Fitting a minibinder to a DUF6265 protein

A site that mixes greasy and charged side chains poses a chemical problem: a binder must bury the first kind without stranding the second away from water. This site, built from strands and loops, belongs to a DUF6265 domain-containing protein from Bacteroidota, and the sequence may represent just one domain.

Target: MKKLILIILPLLIFSCKNPAASLVVTEAEATNFDWLLGNWRRTNEQEDRETFESWSKKNKTEYHGFGYTLQNNDTIWKETINLVELNGIWRFEVAGKGETKPTVFKLTKFGKEEFICENPENEFPKLIQYYKEADNLKAMITDEEMKISFNFKKIHSLKKK

Starting binder, 80 residues: MTEAERIAYALANGELDPEEVAAEAAEDYRLIREMLEVLRVGLEANEMNAPLGIVAVFYLKQAERGYREAAERGELPPPE

All structures and binding outcomes here come from computation, not experiment. Each step mutates the best design so far and is compared with it. Mutated residues always belong to the binder.

1. R40I+L43M changes two residues of helix 3, which rest against target M146 and I148, respectively. Once these mutations are made, the predicted interaction is severely undermined. No reliable pose emerges, so the new contacts are unknown and neither mutation can be singled out.

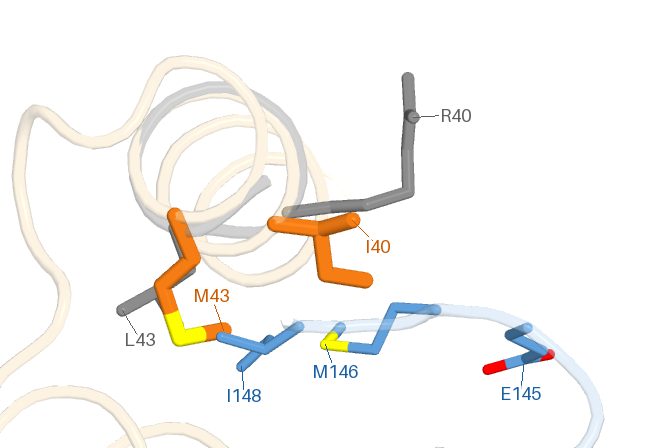
R40I+L43M, laid onto the earlier pose near target E145, M146 and I148, with old side chains gray, new ones orange and target residues blue. The close-ups each come from a single predicted structure, whose polar contacts are dashed; the text counts only contacts that most of the models share.

2. V55I enlarges a helix 4 valine that touches target W77. Put simply, it is predicted to make the binder stick more tightly, and it is kept. I55 has no consistent target contact in this model, although binder N46 gains a backbone hydrogen bond to target Q46. The benefit may be indirect.

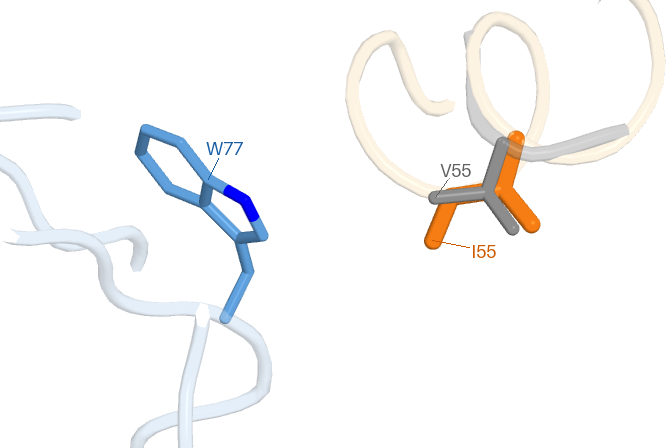
V55I beside target W77.

3. I54T alters a helix 4 residue nestled against target F124 and I141. With this mutation, affinity will probably decrease sharply. The variant cannot be placed with confidence. A smaller side chain bearing a hydroxyl is presumably a poor match for this hydrophobic patch.

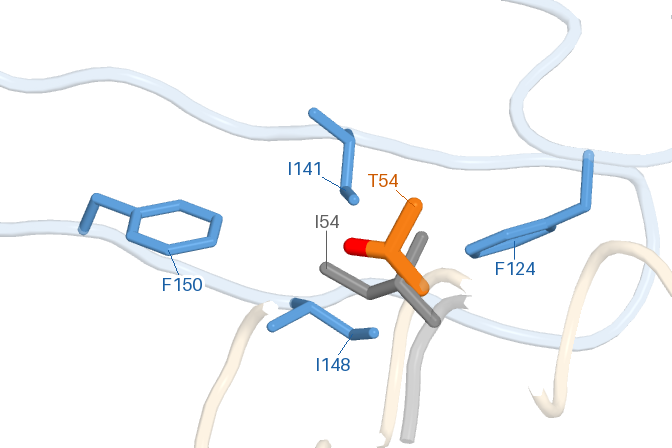
I54T, laid onto the earlier pose, with target F124, I141, I148 and F150.

4. E27A+N46G changes two loop residues. E27 has no lasting target contact, while N46 touches target N44 and hydrogen-bonds to target R42 and Q46. Once both mutations are made, the modelled interaction is strengthened, and the pair is carried forward. A27 still makes no stable contact, G46 only grazes target N44, E45, Q46 and R49, and binder L52 now meets target W77. Glycine may let the loop settle more comfortably, but the two effects cannot be separated.

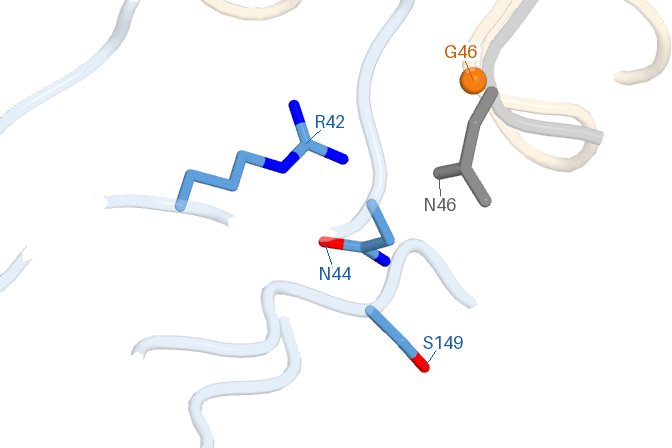
N46G near target R42, N44 and S149.

5. E47Y replaces a loop glutamate that brushes target Q46 and R49. Put simply, the binder is expected to stick much less tightly. Y47 lies against target Q46 and forms a backbone hydrogen bond to target R49, so the contacts do not explain the loss. Removing a negative charge near that arginine may contribute.

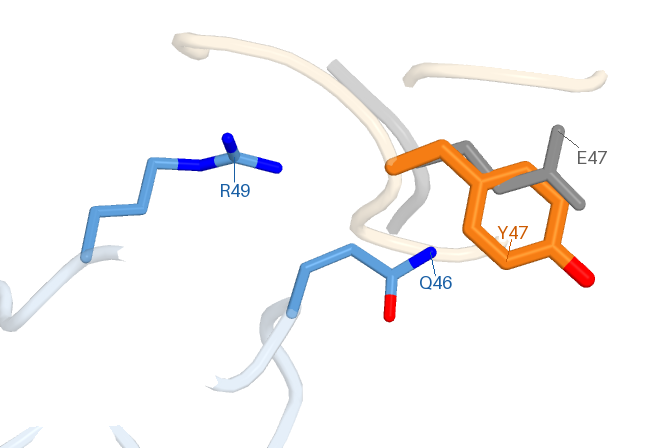
E47Y with target Q46 and R49.

6. P51E+F58R changes helix 4 residues that contact target W77 and E123, respectively. With this pair, affinity will probably decrease. E51 still touches W77 and hydrogen-bonds to the backbone of target K97, while R58 meets target F124 and bonds to its backbone. However, binder L52 and I55 leave W77, and binder E44 loses its hydrogen bond to the backbone of target K147. The new polar contacts apparently fail to repay these losses.

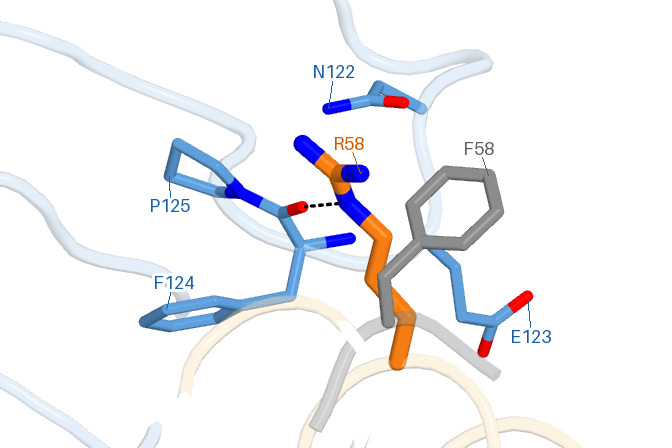
F58R among target N122, E123, F124 and P125.

7. P51E+I55E changes two helix 4 residues that both lie against target W77 in the best design so far. Once they are replaced, the computed interaction is undermined. E51 stays on W77, but E55 contacts target L4 instead, and binder L52 loses the tryptophan too. Two carboxylates probably make a poor cover for an aromatic ring, especially near acidic target E79.

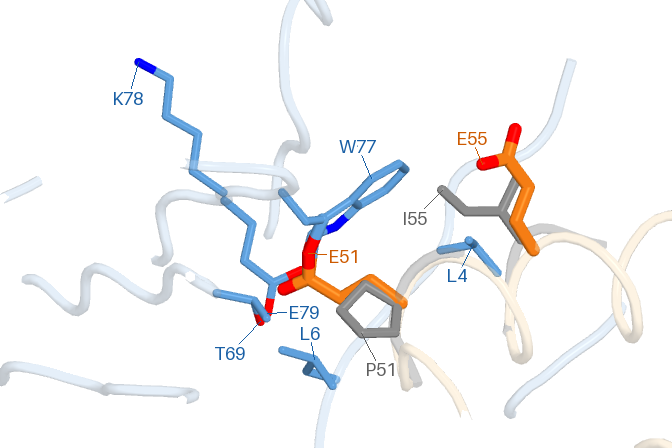
P51E+I55E with target L4, W77, K78 and E79.

8. G46L adds a side chain where the loop skims target N44, E45, Q46 and R49. Put simply, the model has this binder sticking far less tightly, and it offers no trustworthy pose. Leucine may crowd this polar stretch, or disfavor a backbone shape that glycine and the original asparagine both adopt more readily.

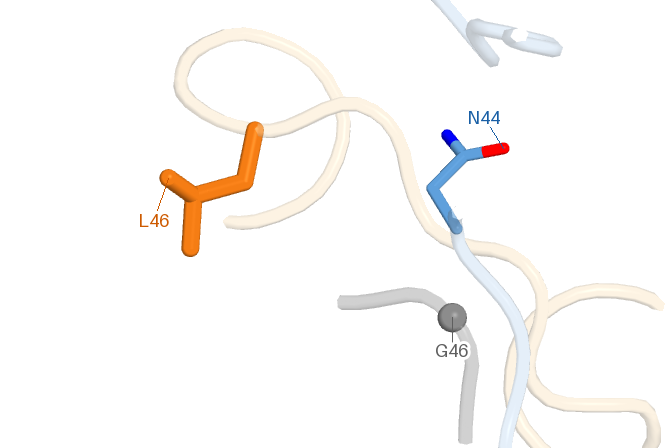
G46L, laid onto the earlier pose, beside target N44.

9. R40M+M48D changes the helix 3 arginine on target M146 and a loop methionine in faint contact with target R49. With both mutations, affinity will probably fall. Each new residue keeps its predecessor's contact, but binder L52 slips off target W77. A disturbed loop could be responsible, though neither mutation is tested alone.

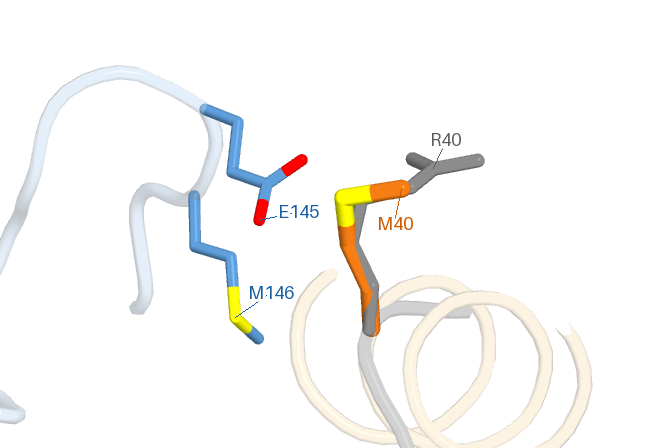
R40M near target E145 and M146.

10. F58R+R65Y changes two helix 4 residues facing target E123, the first through packing and the second through a salt bridge. Once these mutations are made, the predicted interaction is greatly weakened. The binder shifts: R58 touches E123 and bonds to the backbone of target F124, but Y65 scarcely reaches E123. Binder K61 also loses its salt bridge to target E145, and I55 leaves target W77. The new arginine seems unable to replace the lost charge pairs.

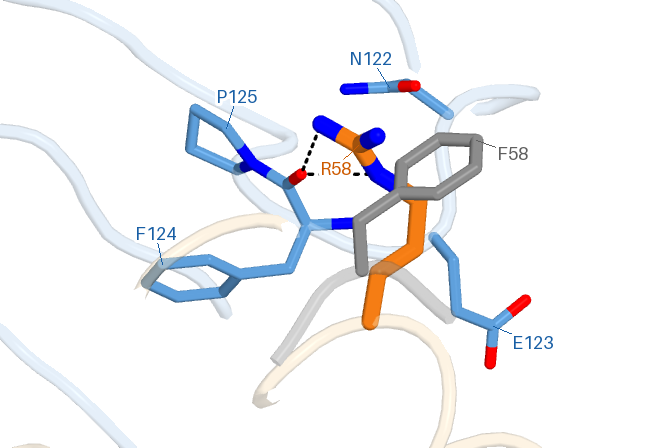
F58R with target N122, E123, F124 and P125.

11. L52P replaces a leucine near the start of helix 4 that leans on target W77. Put simply, the mutation is predicted to tighten binding, and it joins the best design so far. P52 keeps the W77 contact. Proline is well tolerated in a helix's first turn, and its rigid ring may hold this end ready for binding.

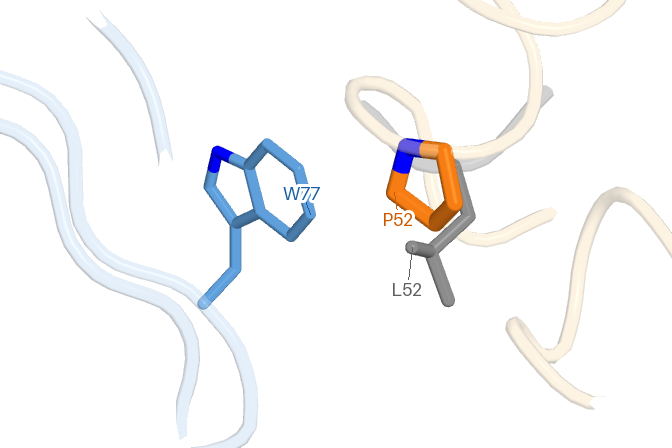
L52P beside target W77.

12. R40A shortens the helix 3 side chain that rests on target M146. In this event, affinity will probably stay about the same, and R40 is retained. A40 still touches M146, while binder E44 moves its hydrogen bond from the backbone of target K147 to that of S149. The arginine's length and charge appear dispensable, which suggests that their removal alone does not explain steps 1 and 9.

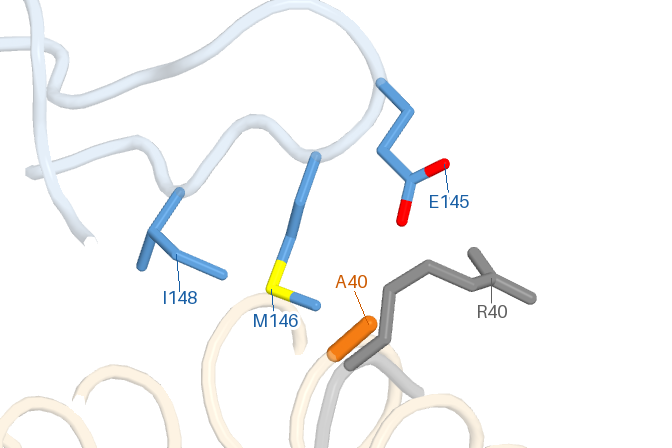
R40A near target E145, M146 and I148.

13. L43F+N49Q changes the helix 3 leucine on target I148 and a loop asparagine that lightly touches target R49, T69 and I76. Once both are enlarged, the modelled interaction is undermined. F43 keeps I148 and Q49 leans on target R49, but binder E44 loses target K147, and binder G46 loses the backbone hydrogen bond it had been making with target Q46. Added bulk at either position may displace the loop.

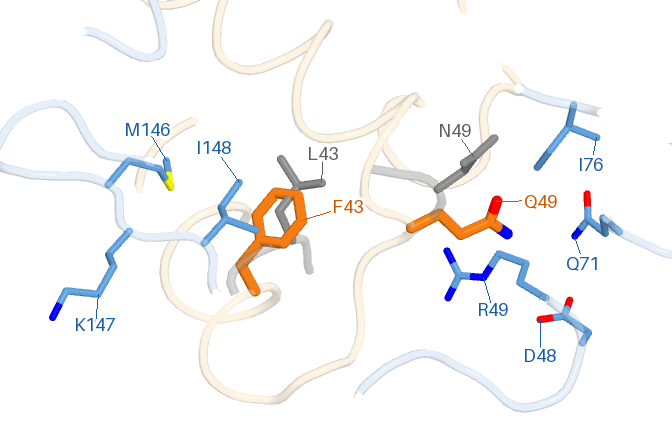
L43F+N49Q with target R49, I76, K147 and I148.

14. L43E puts a charge in place of the same leucine against target I148. Put simply, the binder is expected to hold on much more weakly. E43 still touches I148, but the pose moves, and the contacts from binder E44 to target K147 and from G46 to target Q46 again disappear. Burying a carboxylate against isoleucine is probably costly. With steps 1 and 13, this suggests that leucine's shape may matter as well as its hydrophobicity.

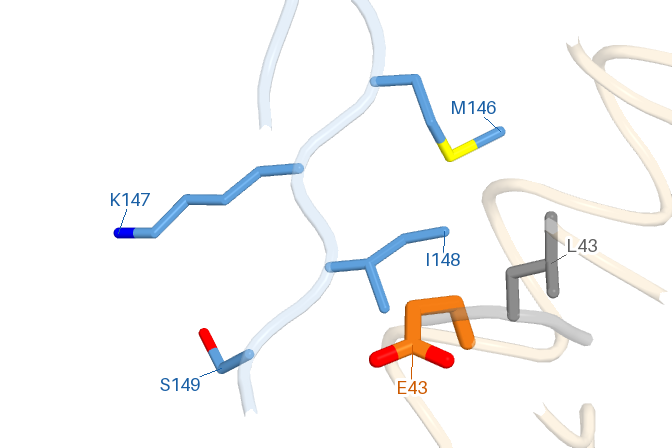
L43E among target M146, K147, I148 and S149.

15. I54Q returns to the helix 4 isoleucine on target F124 and I141. With glutamine here, affinity will probably decrease. Q54 keeps both contacts, but likely pays for burying its amide. The loss is milder than with threonine, perhaps because the longer side chain preserves more packing.

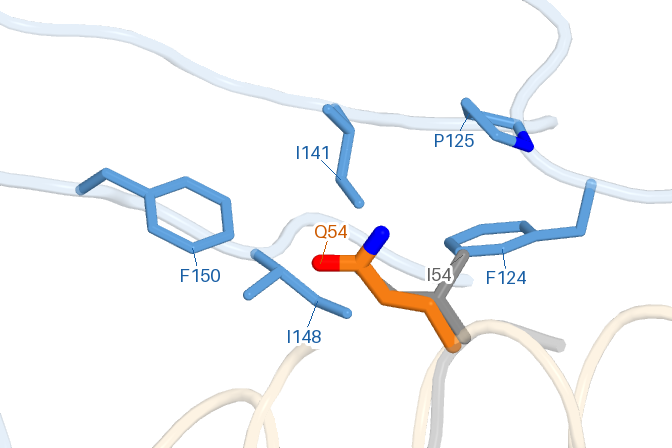
I54Q with target F124, I141, I148 and F150.

16. M48R replaces the loop methionine at the fringe of target R49. Once this mutation is made, the computed interaction is badly undermined. R48 makes only glancing contact with target Q46 and R49, while binder E44, P52 and K61 lose packing against target K147, W77 and M146, respectively. Charge repulsion is possible, but aspartate also appears in a losing variant in step 9, so methionine may instead help support the loop.

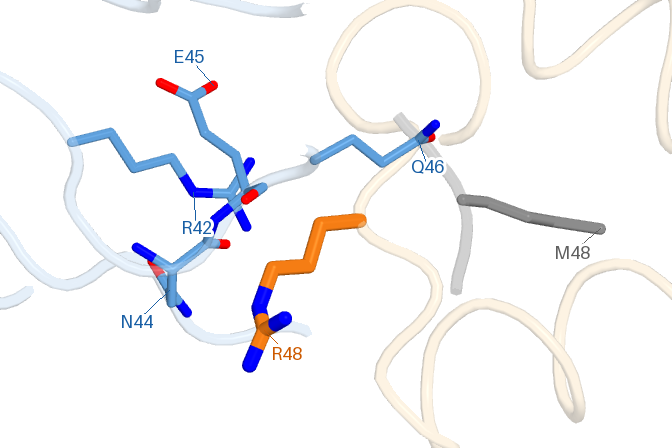
M48R near target R42, N44, E45 and Q46, with the earlier binder laid onto the new pose.

The best design overall comes from step 11 and carries E27A+N46G+L52P+V55I. It is predicted to bind far better than the starting design, with a confidently modelled interface.

Final binder: MTEAERIAYALANGELDPEEVAAEAAADYRLIREMLEVLRVGLEAGEMNAPPGIIAVFYLKQAERGYREAAERGELPPPE

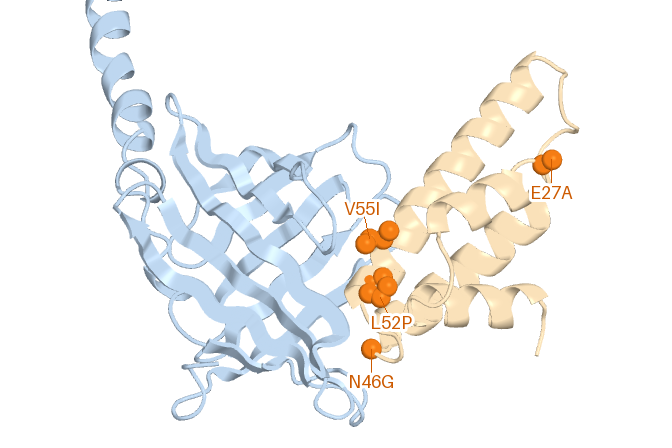
The final complex, with the target pale blue, the binder pale orange and side chains that differ from the start as orange spheres.

For this target, the predictions favor a hydrophobic center. The clearest evidence supports binder I54 against target F124 and I141, and binder L43 against target I148. Binder P51, P52 and I55 together cover target W77. Position 40 can reach target M146 with as little as alanine.

Around this center, the favored design pairs binder K61 with target D143 and E145, binder R33 with target E145, and binder R65 with target E123, which binder F58 also touches. These pairings are not tested individually. Binder E44 and G46 hydrogen-bond to the backbone of target K147 and Q46, and the loop fares best with G46, E47 and M48.

The predictions argue against polar residues at binder position 54, a charge at 43, leucine at 46, tyrosine at 47 and arginine at 48. They also disfavor the combinations that put glutamate beside target W77 or arginine in place of binder F58, even where new hydrogen bonds form.